# Designing a Binder Against a Rieske Protein, Mutation by Mutation

The target is a Rieske (2Fe-2S) protein from Pedobacter, possibly a single domain of it.

Target sequence: MQWIKVLDYLPEPESMVQIKVYHKKINITQYQHQFYAFASKCPHAGADLSSAWCEEGYIICPIHRYGYCLKTGKGKIGQGDYLRTYPLKIEDNGVLSK

Starting design, a 79-residue minibinder: MSRRERRLVREFARVKKDPRAEEIVERALREVPPAKYRQILNIAIYAAKHHDSPEDREFYRRGFRRLGAPEEFIEFVLA

Folding the sequences together gives this model.
């Protein structure tokens, strides 16, 4: 897949911007001046992560309190699961993903 | 506020069963960036139904505070 411009602005710090890229929905957020893209649904029970917040480098699901590392998608110790992440580029005043 | 966000405000009011709920949440949202409205509204709807323990309440307080929601609103949600 090729890079697509998915936003023509930079998300507010710690907001969740949910967009559709190809046939998938992803969330994009800014945390500590870095940008991250991840799957729209929590892998544990499918909760919509547009309701999530970021805490200590993790994406926190409000439904079952599961957390996923923003950088790697790896669940917290004891969870044994991963949240899918997606590549991002920042170019000019936009965000690209594939 | 978008049409979707207004629907979420009405849903929150139905969950709280309090005629002041729409005004209370709308007042709170004026204190936060619009980019966070959907996050706050979705959390509020869920948390209003699921805060039975002190641990549940503290968990949602941390989330709301992280998003910049005012304390008065947080306590209304968890009441």

Every structure and every outcome below is computed; none has been measured in a laboratory.

## Step 1: Q39->N and I43->L

Both mutations lie on the binder's helix 3. Q39 hydrogen-bonds to the backbone of the target's E14, M16 and A52 and rests against S15 and M16. I43 presses on the target's S51 and W53.

The pair is predicted to be harmful, so the starting design remains the running best. N39 keeps only the A52 backbone bond and now touches S51, while L43 meets W53 and P62. Binder N42 gains a hydrogen bond to S50, but Y60 loses its bond to the P62 backbone. Asparagine is shorter than glutamine, which may be why it reaches fewer backbone groups here.

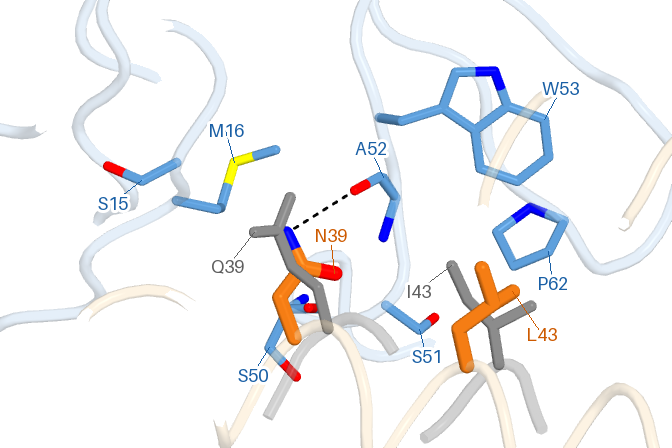
Q39->N and I43->L near the target's S15, M16, S50, S51, A52, W53 and P62, with old side chains gray, new ones orange and target residues blue. Only one of the repeated predictions is pictured each time, with dashes for its possible hydrogen bonds; the text counts only contacts that most of the models share.

## Step 2: R62->K

R62, on helix 4, forms a salt bridge with the target's E55. Lysine is also positively charged, so is the swap neutral?

This single mutation is predicted to be harmful, and R62 stays. K62 still makes the salt bridge with E55, so the listed contacts do not explain the loss.

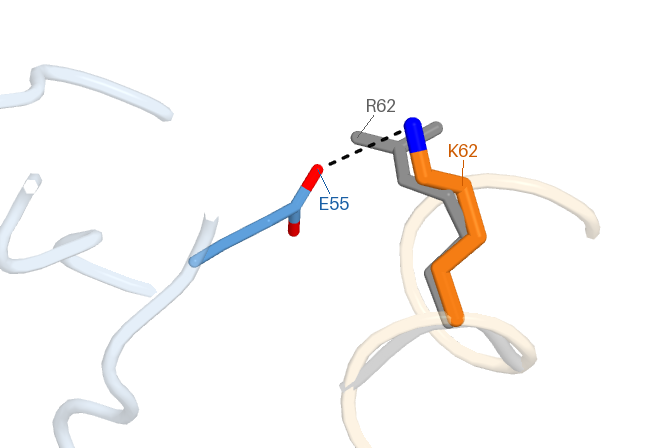
R62->K beside the target's E55.

## Step 3: A35->T, Y60->M, R66->L and L67->F

A35 on helix 3 touches the target's E12. The other three are on helix 4: Y60 hydrogen-bonds to the backbone of P62; R66 pairs with E14, lies against W53 and bonds to the backbone of C54; L67 also sits on W53.

Together they are predicted to be harmful, and none is kept. The model gives no reliable placement for this variant, so its new contacts cannot be read. One possible factor is that methionine has no hydroxyl to replace the hydrogen bond from Y60, but four mutations at once leave the cause open.

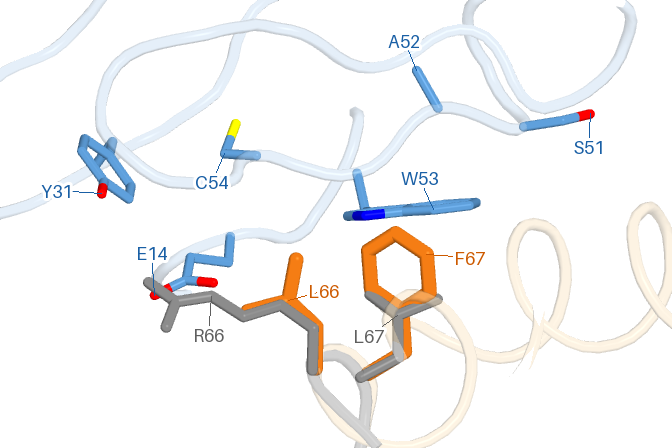
R66->L and L67->F, laid onto the earlier design's pose, near the target's E14, Y31, S51, A52, W53 and C54.

## Step 4: Q39->Y, I43->T, Y46->F and L67->V

Q39 and I43 hold the contacts described in step 1. Y46, further along helix 3, leans on the target's I63, and L67 covers part of W53.

The set is predicted to be very harmful, and the running best is unchanged. Again the predicted placement is too uncertain to interpret. Threonine is smaller and more polar than isoleucine, so it may make a poorer partner for W53, though the blame cannot be divided among the four.

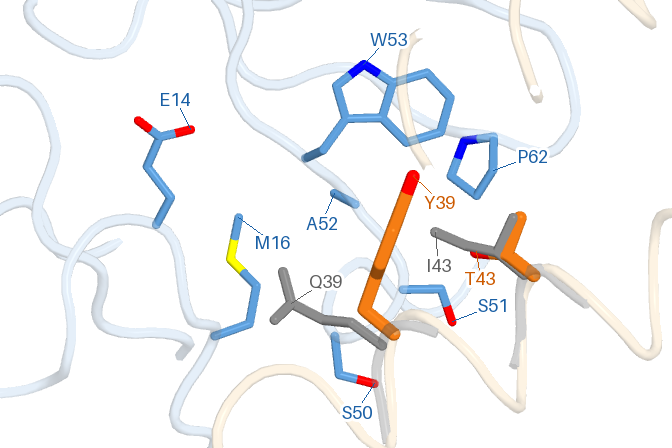
Q39->Y and I43->T, laid onto the earlier design's pose, near the target's E14, M16, S50, S51, A52, W53 and P62.

## Step 5: H51->A

H51 sits in the loop after helix 3 and has no lasting contact with the target.

The mutation is predicted to be helpful, and A51 joins the running best. Alanine makes no steady target contact either, so the interface offers no explanation; the benefit may arise within the binder itself.

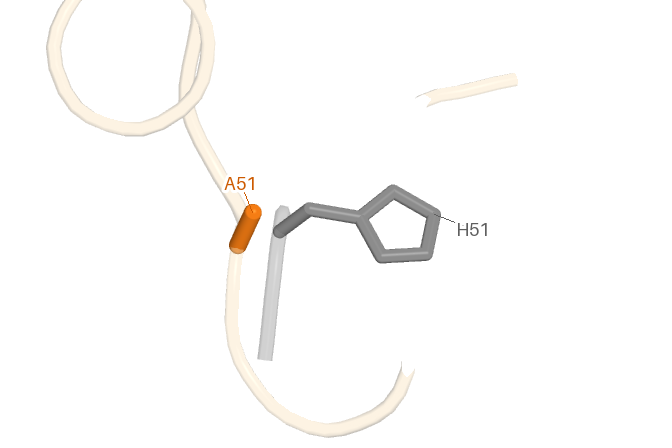
H51->A, with no target residue close enough to be drawn.

## Step 6: I43->Q

I43 still presses on the target's S51 and W53. Glutamine is similar in length but ends in a polar amide.

Alone, this mutation is predicted to be very harmful, and I43 stays. No trustworthy pose emerges. Since nothing else changes, the result points to position 43 itself: a polar group probably fits badly where a greasy side chain met W53.

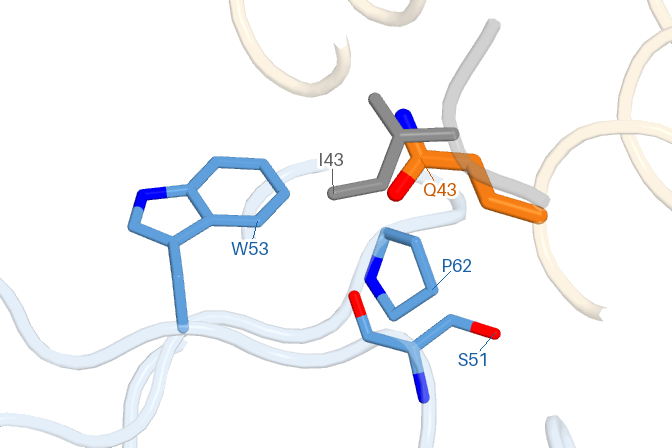
I43->Q near the target's S51, W53 and P62.

## Step 7: F59->M

F59, on helix 4, touches four target residues: W53, I60, P62 and R65. Methionine is also hydrophobic, but flexible and without a ring.

The mutation is predicted to be very harmful, and F59 stays. The variant has no dependable pose. Because methionine keeps the greasy character, the loss suggests that the aromatic ring itself matters here.

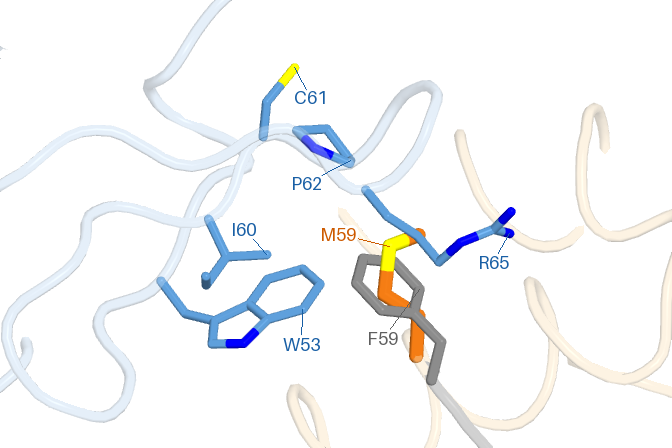
F59->M near the target's W53, I60, C61, P62 and R65.

## Step 8: I43->L, Y46->V, A48->S and R66->T

I43 touches the target's S51 and W53, Y46 touches I63, and A48 has no steady contact. R66 has the most to lose: its salt bridge with E14, its contact with W53 and its bond to the C54 backbone.

As a group, the four are predicted to be helpful, and all are carried forward. L43 stays on W53, V46 moves to P62, and T66 keeps only W53. S48 remains without a steady contact. Elsewhere, K36 now touches E14 and N42 touches S50 and S51, while Q39 gives up its bond to the E14 backbone. The contacts do not show which mutation helps, but the design evidently tolerates losing the R66 salt bridge.

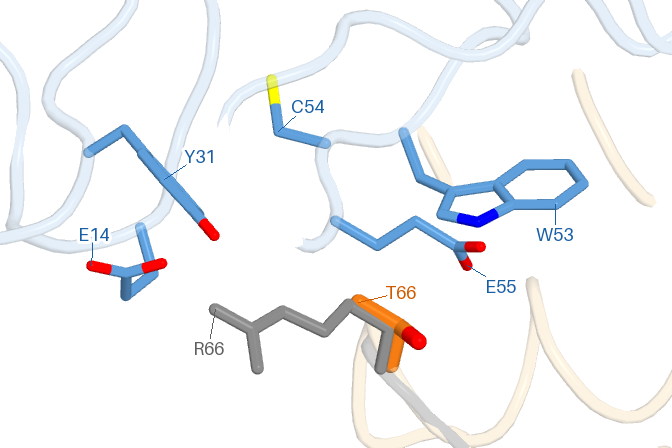
R66->T near the target's E14, Y31, W53, C54 and E55.

## Step 9: Q39->F and L43->N

In the running best, Q39 bonds to the backbone of the target's M16 and A52 and touches M16, while L43 rests on W53.

The pair is predicted to be very harmful, and neither is kept. The model cannot place the variant reliably. The pair puts a greasy ring where an amide made hydrogen bonds, and an amide where a greasy chain met W53. That reversal of polarity is a likely cause, though the two are not separated.

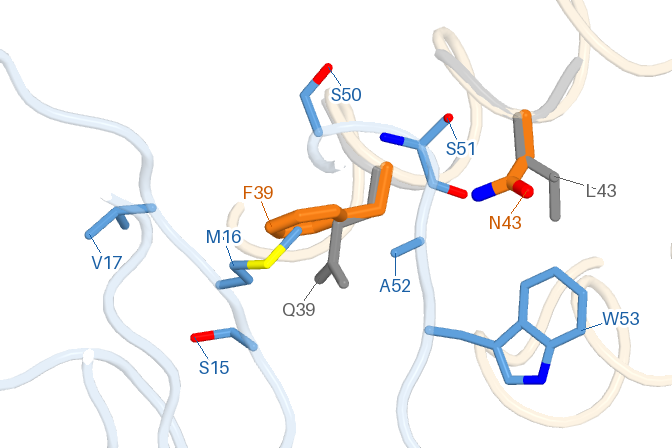
Q39->F and L43->N, laid onto the earlier design's pose, near the target's S15, M16, V17, S50, S51, A52 and W53.

## Step 10: E55->W and D56->W

Both residues are on helix 4 and face the target's R65. The binder's E55 reaches it through a backbone hydrogen bond, and D56 through a salt bridge.

The double mutation is predicted to be very harmful, and both acids stay. W55 lies against R65, W56 covers I63 and H64, and N42 gains a hydrogen bond to S50. These new contacts do not rescue the design, perhaps because neither tryptophan gives the charged R65 a polar partner in this model.

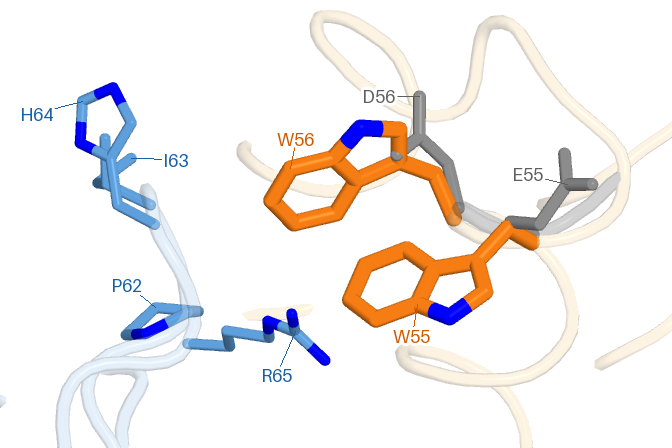
E55->W and D56->W near the target's P62, I63, H64 and R65.

## Step 11: A35->F

A35 makes a small contact with the target's E12 at the start of helix 3. Phenylalanine offers far more surface.

The mutation is predicted to be harmless, with no real change either way, and A35 is retained. F35 touches both E12 and S15, but K36 loses its contact with E14 and Q39 its bond to the A52 backbone. The gain and the losses may roughly cancel.

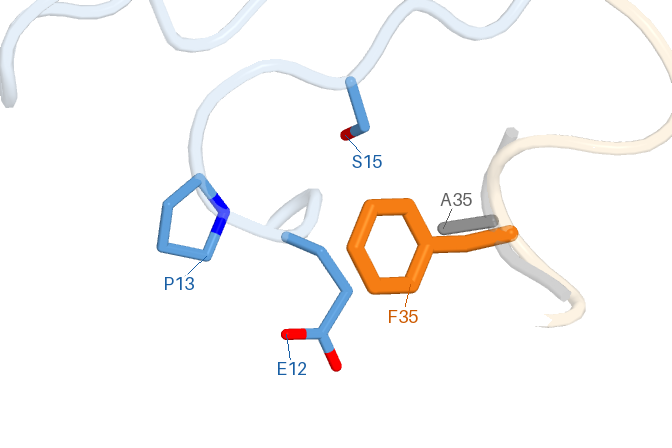
A35->F near the target's E12, P13 and S15.

## Step 12: K36->I and Q39->A

K36 lies against the target's E14, and Q39 still bonds to the backbone of M16 and A52.

Together the mutations are predicted to be very harmful, and the running best stands. I36 still touches E14, but A39 makes only a marginal contact with S50. Alanine's side chain cannot form hydrogen bonds, so the lost backbone bonds are a plausible cause, though K36->I may contribute.

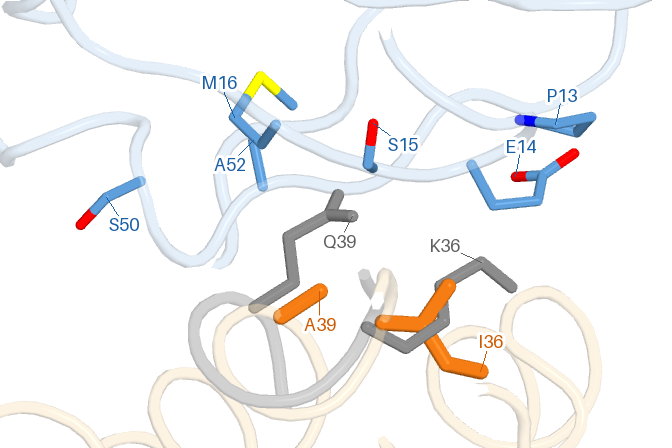
K36->I and Q39->A near the target's P13, E14, S15, M16, S50 and A52.

## Step 13: K36->L, N42->D, L43->F and D56->L

K36 touches the target's E14, N42 touches S50 and S51, L43 covers W53, and D56 pairs with R65.

The set is predicted to be very harmful, and nothing is carried forward. Yet the contacts multiply: L36 meets E14 and S15, D42 hydrogen-bonds to S50 and touches S51, and F43 reaches W53 and P62. Binder R38 bonds to the backbone of M16 and S50, and V46 adds I63. L56, however, only lies against R65, so this charged residue again loses a polar partner, one possible reason among four mutations.

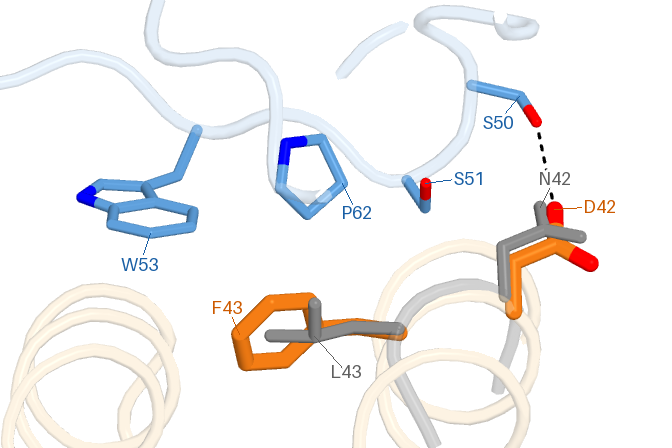
N42->D and L43->F near the target's S50, S51, W53 and P62.

## Step 14: K36->P, V46->I, Y60->L and R62->H

K36 touches the target's E14 and V46 touches P62. Y60 contacts P62 and bonds to its backbone, and R62 pairs with E55.

This group is predicted to be harmful, and the running best is unchanged. P36 has no steady contact, I46 meets P62 and I63, L60 only grazes P62, and H62 has a hydrogen bond to E55 in place of the salt bridge. Leucine, like methionine in step 3, lacks the hydroxyl of Y60, which may matter, but the group hides each mutation's share.

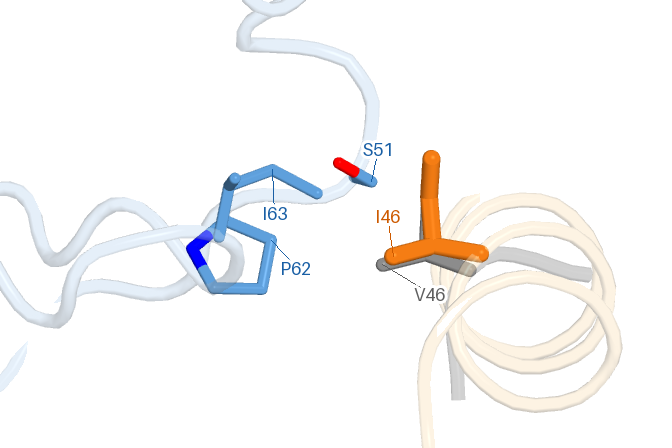
V46->I near the target's S51, P62 and I63.

## Step 15: Q39->N and P54->A

Q39 bonds to the backbone of the target's M16 and A52. P54, at the start of helix 4, has no steady contact. Q39->N also appears in step 1, with a different partner and background.

This time the pair is predicted to be helpful, and both mutations are kept. N39 bonds to the backbone of S50 and A52, and A54 still makes no steady contact. The binder's E55 now forms a salt bridge with the target's R65. That pairing of opposite charges may help, but which mutation brings it about is unresolved.

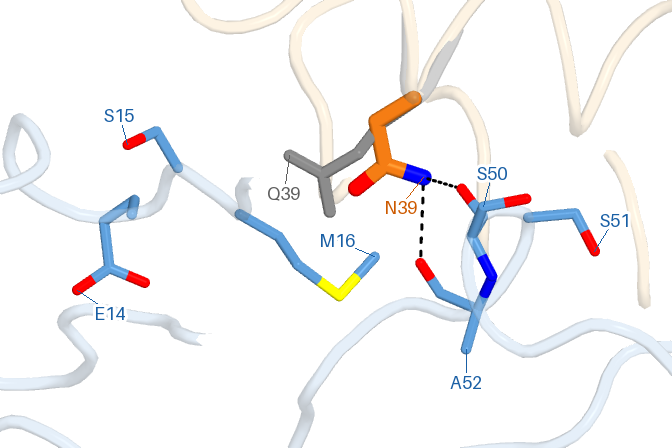
Q39->N near the target's E14, S15, M16, S50, S51 and A52.

## Step 16: E5->A, H50->Y, D56->N and E75->D

E5 and E75 lie away from the target. H50, near the end of helix 3, touches the target's I63, and D56 pairs with R65.

The four are predicted to be helpful, and all enter the running best. Y50 still covers I63, N56 hydrogen-bonds to R65, and L43 adds a contact with P62. A5 and D75 remain without steady contacts. Asparagine is uncharged but still polar, which may be why R65 accepts it. No single mutation can claim the gain.

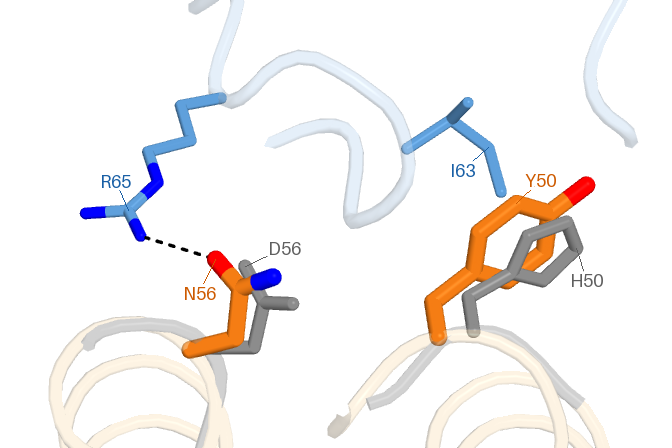
H50->Y and D56->N near the target's I63 and R65.

## The final design

The design from step 16 is the overall best, and it is predicted to be a far better binder than the starting design.

Final design: MSRRARRLVREFARVKKDPRAEEIVERALREVPPAKYRNILNLAIVASKYADSAENREFYRRGFRTLGAPEEFIDFVLA

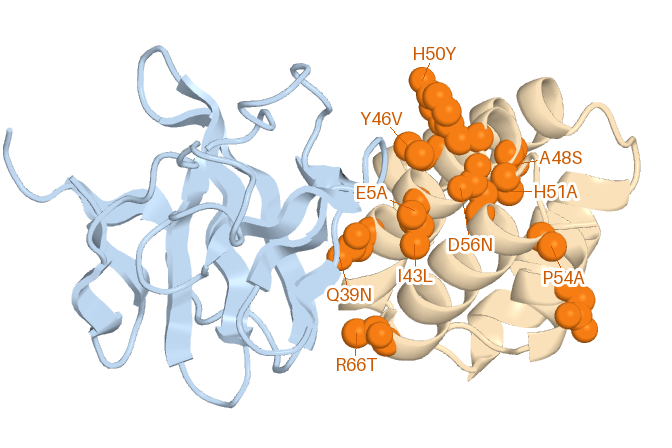
The whole final complex, with the target pale blue, the binder pale orange and the side chains that differ from the start shown as orange spheres.

## What this target wants from a binder

The predictions favor a greasy center around the target's W53 and P62. F59 should stay aromatic, since methionine alone is very harmful. Position 43 wants an aliphatic chain: isoleucine and leucine both serve, glutamine alone fails badly, and threonine, asparagine and phenylalanine appear only in very harmful groups. L67 is best left alone, and valine suits position 46, though the evidence for both comes from groups. Y50 adds cover over I63.

Around that center, the predictions favor polar partners. Position 39 does best with an amide that can bond to the target's backbone; asparagine's record is mixed, while tyrosine, phenylalanine and alanine all sit in very harmful groups. Y60 seems worth keeping for its bond to the P62 backbone. The target's R65 is well met by E55 and a polar residue at 56, whereas tryptophan or leucine there accompanies large losses. R62 should remain arginine opposite the target's E55, because even lysine is harmful.

K36 and N42 also look best unchanged, though their replacements were never tested alone. Positions 35 and 66 are more forgiving: A35->F is harmless, and R66->T belongs to a helpful group. Residues away from the interface count too, as H51->A shows.

What to avoid is a polar side chain against W53, a greasy one in place of a hydrogen-bonding partner, and trust in contact alone: step 13 adds contacts and is still predicted to be very harmful.